# A nanobody against a GNAT family protein from Paenibacillaceae

Target sequence: MLGQGYGREALSLLQKFAFETLNLNRLELEVYDFNERGRRCYASCGFKEEGRLRQKMFKNGKYCDVIVMSVLAEEYRANQK

Starting nanobody, numbered sequentially along the chain: QVQLVESGGGLVQAGGSLRLSCAASGSIAGAIRSGWYRQAPGKQRELVAAILPLNAKAYADSVKGRFTLSRDNAKNTVYLQMNSLKPEDTAVYYCNVRYRRDYWGQGTQVTVSS

The structures and changes in binding described here were all predicted by computation, not measured.

## Round 1: L54->N/A56->E/Y59->W

This triple edit in the nanobody's CDR2 sharply lowered predicted affinity relative to the reference, initially the starting design. L54 had rested on target L14 and A56 on target L29, while Y59 had formed backbone hydrogen bonds with target N25 and R26. The variant could not be placed reliably. Polar groups beside target leucines may have been costly, but no edit was isolated.

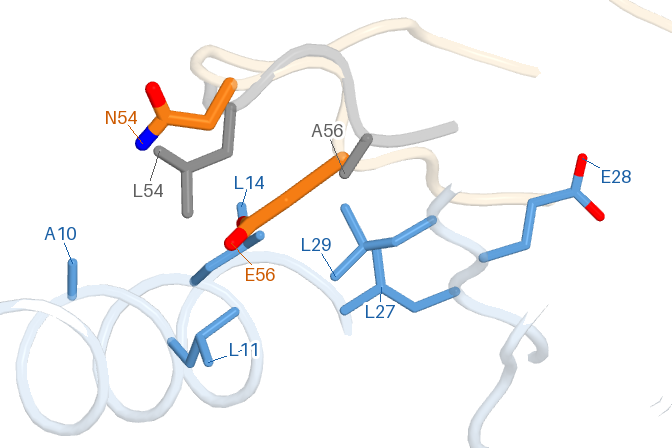
L54->N and A56->E overlaid on the reference pose near target L14 and L29, with old side chains gray, new ones orange and target residues blue. Throughout, dashed lines are the polar contacts of just the one model drawn; the text goes by what most predictions agree on, which may be fewer bonds.

## Round 2: L52->F

With L52->F in CDR2, the modelled interaction became much weaker. The leucine had nestled against L14, F17, A18 and L22, a hydrophobic helical face of the target. Phenylalanine yielded no trustworthy pose, perhaps because its rigid ring fitted that surface poorly.

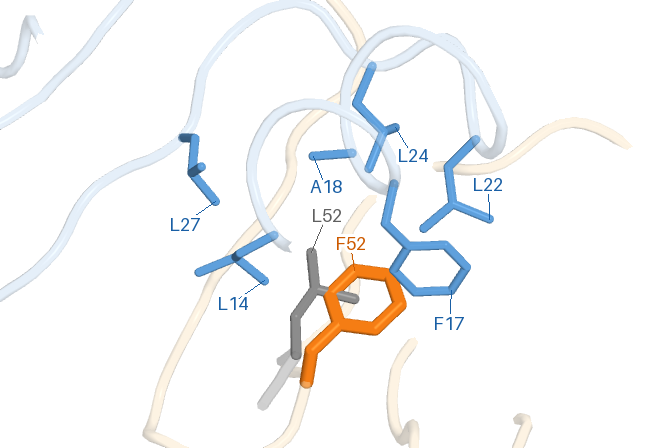
L52->F overlaid on the reference pose beside target L14, F17, A18 and L22.

## Round 3: N55->S

The CDR2 edit N55->S left predicted affinity essentially unchanged. Neither polar side chain made lasting contact with the target, and the reference was retained.

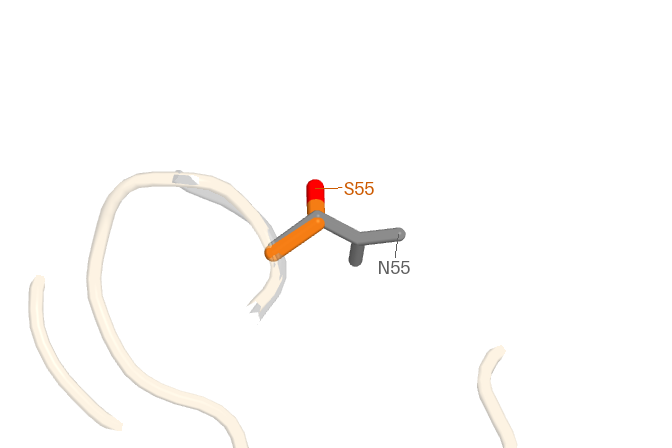
N55->S, with no target residue near enough to show.

## Round 4: K57->S/A58->E/Y59->F

Together, these CDR2 edits were expected to hurt binding badly. K57 and Y59 had hydrogen-bonded, backbone to backbone, with a target strand, and A58 between them had lain against target L24 and L27. The variant's position was uncertain. Burying a charged glutamate among leucines is one plausible, unconfirmed cause.

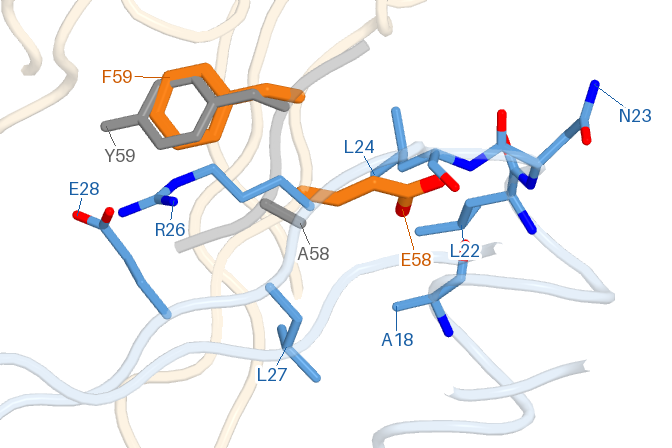
Y59->F and A58->E overlaid on the reference pose near target L24, R26, L27 and E28.

## Round 5: L52->A/P53->Q/Y59->Q

Predicted affinity fell steeply with these three CDR2 edits, and no dependable pose emerged. Alanine shortened the side chain that had covered the target's helical face, while glutamines replaced a proline grazing target L14 and a tyrosine lying on target E28. Lost nonpolar surface or a looser loop could each have contributed.

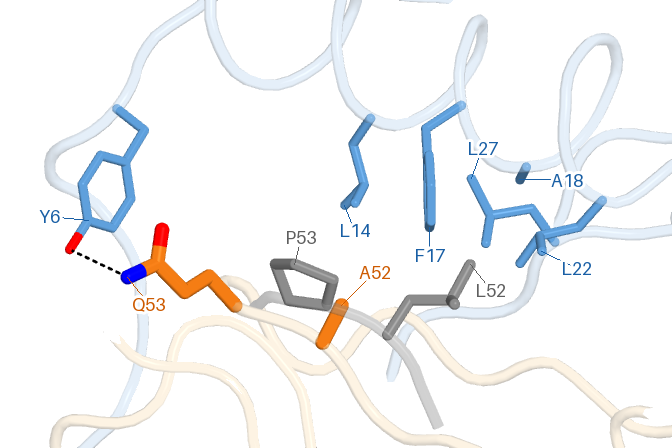
L52->A and P53->Q near target L14, F17, A18 and L22.

## Round 6: A56->Y

On its own, A56->Y in CDR2 made predicted affinity far lower. Alanine had sat against target L29, whereas the tyrosine variant had no well-defined placement. There may be little room beside the target strand at this position.

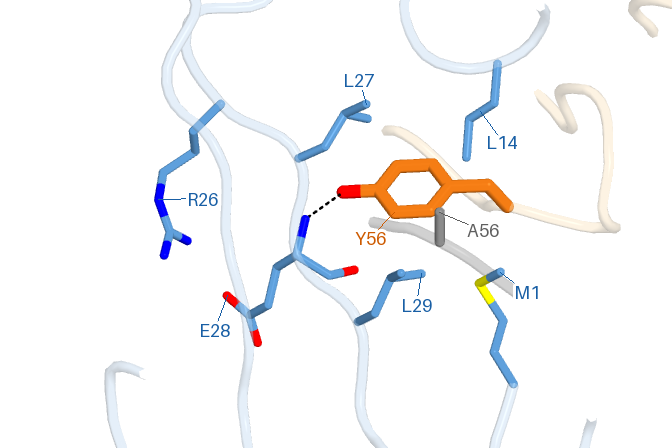
A56->Y beside target L27, E28 and L29.

## Round 7: A56->T/K57->S/A58->V

The modelled interaction weakened greatly under this CDR2 combination. Both alanines had faced target leucines, flanking K57's backbone bond to target E28, but the variant's contacts could not be established. Threonine and valine branch close to the backbone and may have crowded the strand, although serine's part was not separated from theirs.

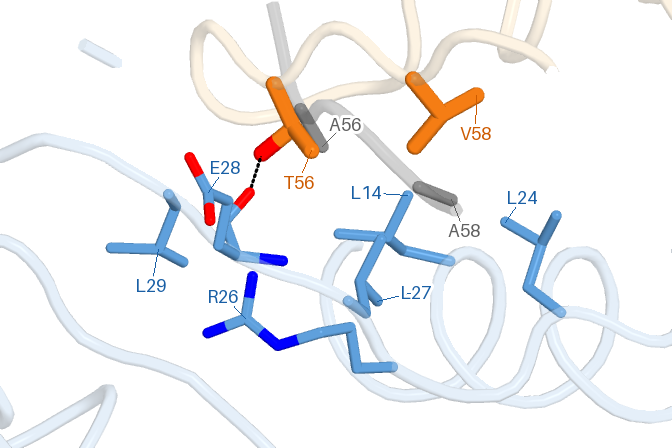
A56->T and A58->V near target L24, L27 and L29.

## Round 8: L52->Y

A large decrease in predicted affinity followed L52->Y in CDR2. Like phenylalanine, tyrosine gave no credible pose, suggesting that leucine's site on target L14, F17, A18 and L22 is selective for shape as well as hydrophobicity.

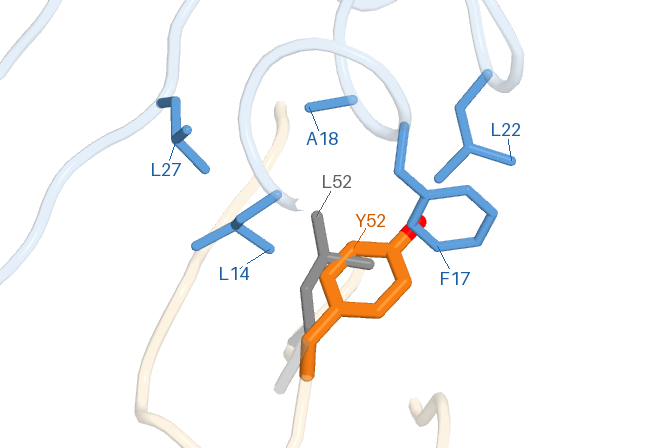
L52->Y overlaid on the reference pose beside target L14, F17, A18 and L22.

## Round 9: L54->V/A56->L/A58->L

These CDR2 edits left predicted affinity much lower and the binding geometry unresolved. Valine shortened the side chain on target L14, and leucines replaced the alanines facing target L24, L27 and L29. All three positions stayed nonpolar, so poor fit was the likelier explanation.

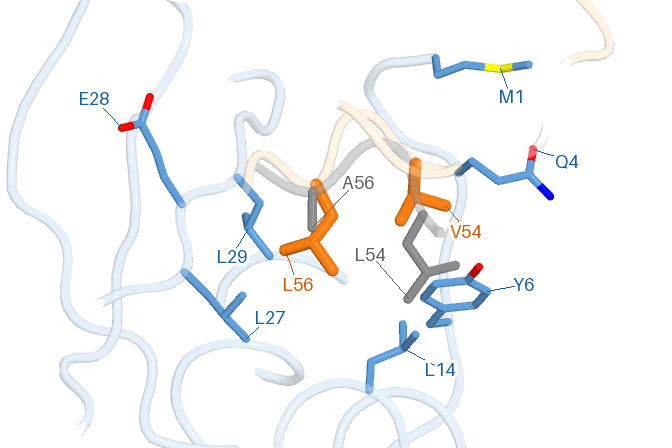
L54->V and A56->L near target L14, L27 and L29.

## Round 10: L54->H

The single CDR2 edit L54->H was expected to hurt considerably. Leucine had made a hydrophobic contact with target L14, and the histidine variant found no convincing position. A polar ring was probably a poor partner for this part of the helix.

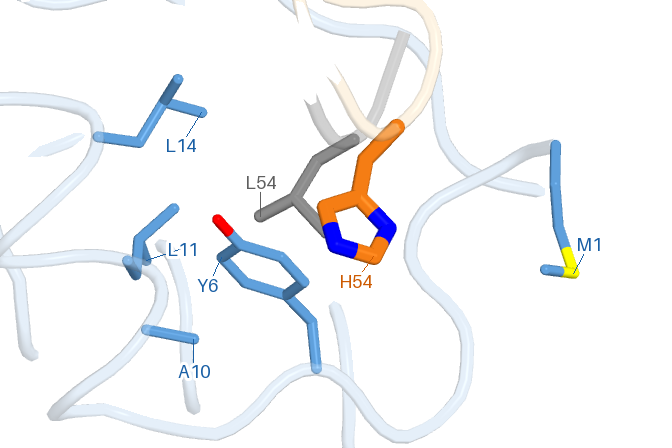
L54->H near target A10, L11 and L14.

## Round 11: N55->S/K57->L/A58->G

Predicted affinity increased with this CDR2 combination, which became the reference. S55 now brushed target L29. L57 preserved lysine's backbone bond and packing with target E28, and G58 only skimmed target L24, R26 and L27. Meanwhile, binder L52 lost contact with target F17, A18 and L22.

The contacts did not readily explain the gain. Glycine may have eased the approach to the strand, or leucine may have suited it better. N55->S had been neutral alone, but the other two edits were not separated.

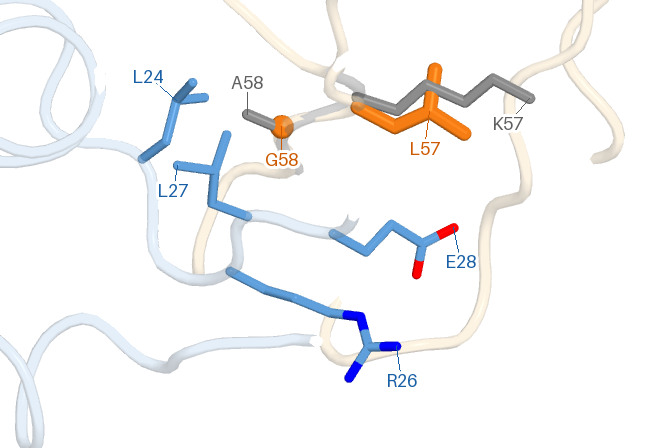
K57->L and A58->G beside target L24, R26, L27 and E28.

## Round 12: R33->L

With R33->L in CDR1, the modelled interaction grew stronger, and the edit was carried into the reference. Arginine had made only glancing contact with target F17 and L22. Leucine settled onto L22, and binder L52 regained target F17, A18 and L22. Replacing a charge at the rim of the hydrophobic patch probably let the neighbouring loop seat more fully.

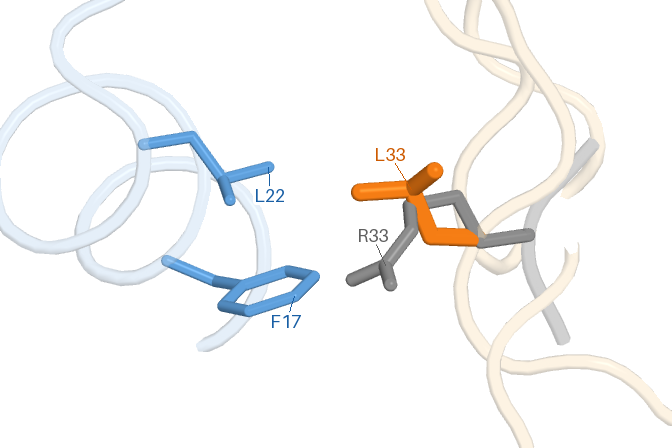
R33->L beside target F17 and L22.

## Round 13: G30->N

Predicted affinity held about level after G30->N in CDR1. Neither residue engaged the target consistently, and although binder L54 lost a contact with target Y6, this had no evident cost. The edit was not kept.

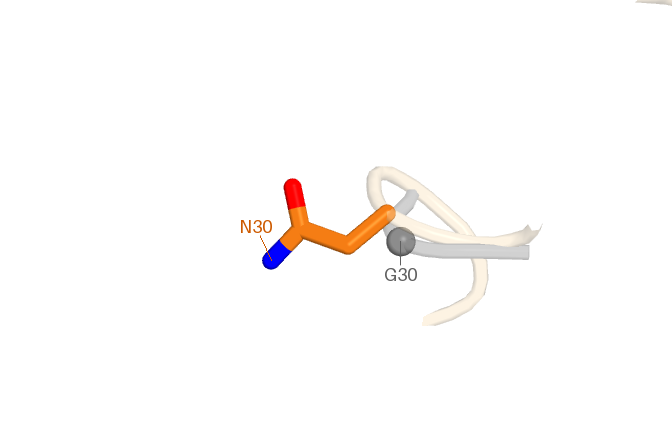
G30->N, with no target residue within drawing range.

## Round 14: L33->K/L52->V/P53->I

This set, spanning CDR1 and CDR2, decreased predicted affinity markedly. K33 still reached target L22 but returned a charge to the patch. The shorter V52 kept target L14, F17 and L22 while losing A18. I53 touched target L14 but not F17, where proline had met both. Thinner coverage of the helix may have mattered, though the edits' shares were unknown.

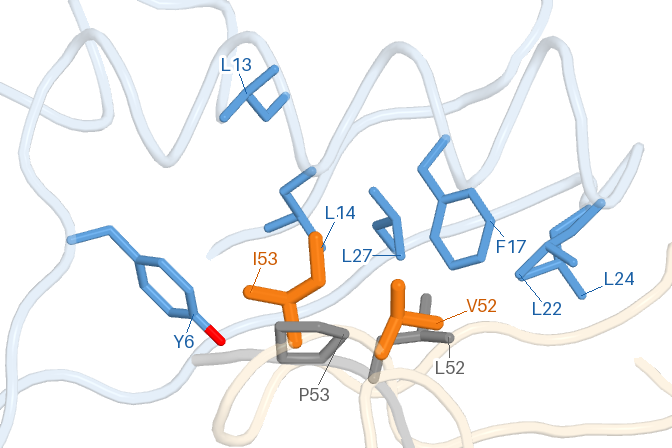
L52->V and P53->I against target L14, F17 and L22.

## Round 15: L33->G/L54->F/L57->K

Predicted affinity was lower with these CDR1 and CDR2 edits. G33 gave up target L22, and F54 exchanged target Y6 for A10 while keeping L11 and L14. K57 retained the backbone bond to target E28 but no longer packed against it, and no salt bridge appeared. Binder L52 also lost target F17 and A18, and binder P53 lost target L14. The decline plausibly reflected this widespread loosening.

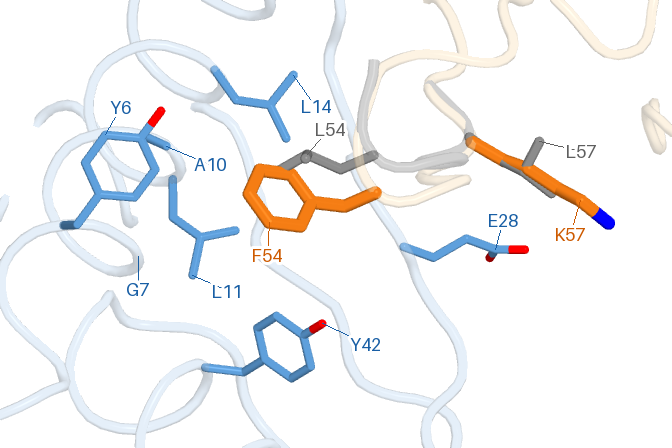
L54->F and L57->K near target A10, L11, L14 and E28.

## Round 16: P53->V

The modelled interaction became far weaker with P53->V in CDR2. Proline had lain against target L14 and F17, whereas valine, like isoleucine earlier, kept only L14. Proline's ring probably both supplied contact surface and held the loop in shape between binder L52 and L54.

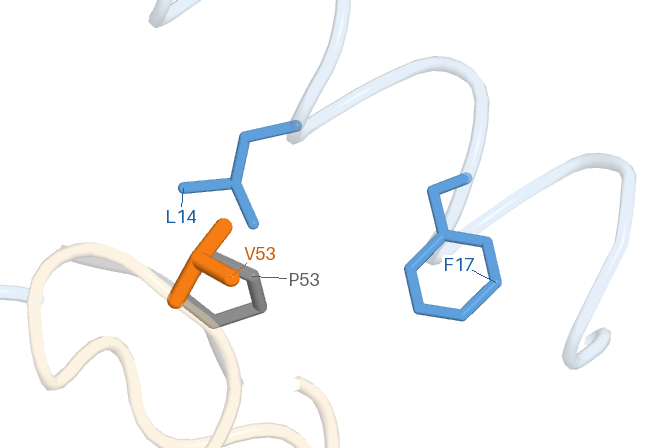
P53->V beside target L14 and F17.

## The resulting design

The best design was the reference from round 12, carrying R33->L/N55->S/K57->L/A58->G. Its predicted affinity was far higher than that of the starting nanobody, and its interface was modelled with moderate confidence.

Final sequence: QVQLVESGGGLVQAGGSLRLSCAASGSIAGAILSGWYRQAPGKQRELVAAILPLSALGYADSVKGRFTLSRDNAKNTVYLQMNSLKPEDTAVYYCNVRYRRDYWGQGTQVTVSS

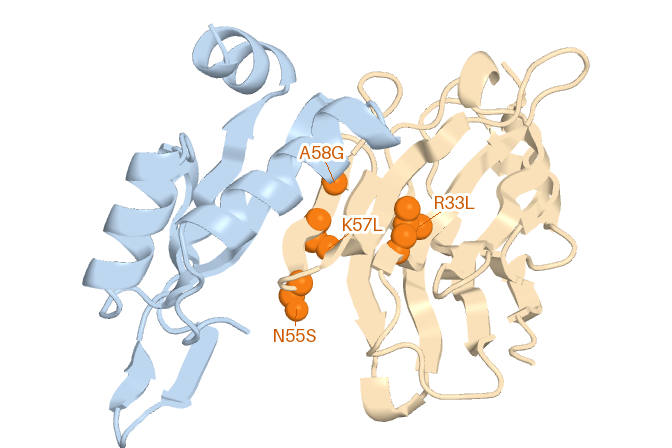
The whole final complex, with the target pale blue, the nanobody pale orange and side chains that differ from the start as orange spheres.

## What the target asks of a binder

The predictions favored close-fitting nonpolar side chains over the target's helical face. Binder L52 covered target L14, F17, A18 and L22, with P53 on L14 and F17, and L54 on Y6, L11 and L14. At the edge, binder L33 met target L22, and framework L47, never varied, met target L22 and L24.

Along the target strand, the favored design used backbone hydrogen bonds from binder L57 to target E28 and from binder Y59 to target N25 and R26, with framework D61 resting on target N25. Small residues appeared to suit the positions between these anchors and the loop: alanine at 56, finally against target L27, and glycine or alanine at 58. The evidence for 57 to 59 came only from combined edits.

Single edits argued against aromatic rings at binder position 52, valine at 53, histidine at 54, tyrosine at 56 and arginine at 33. Every variant with a residue larger than alanine at 56 or 58 also had much lower predicted affinity, so bulk beside the strand looks best avoided.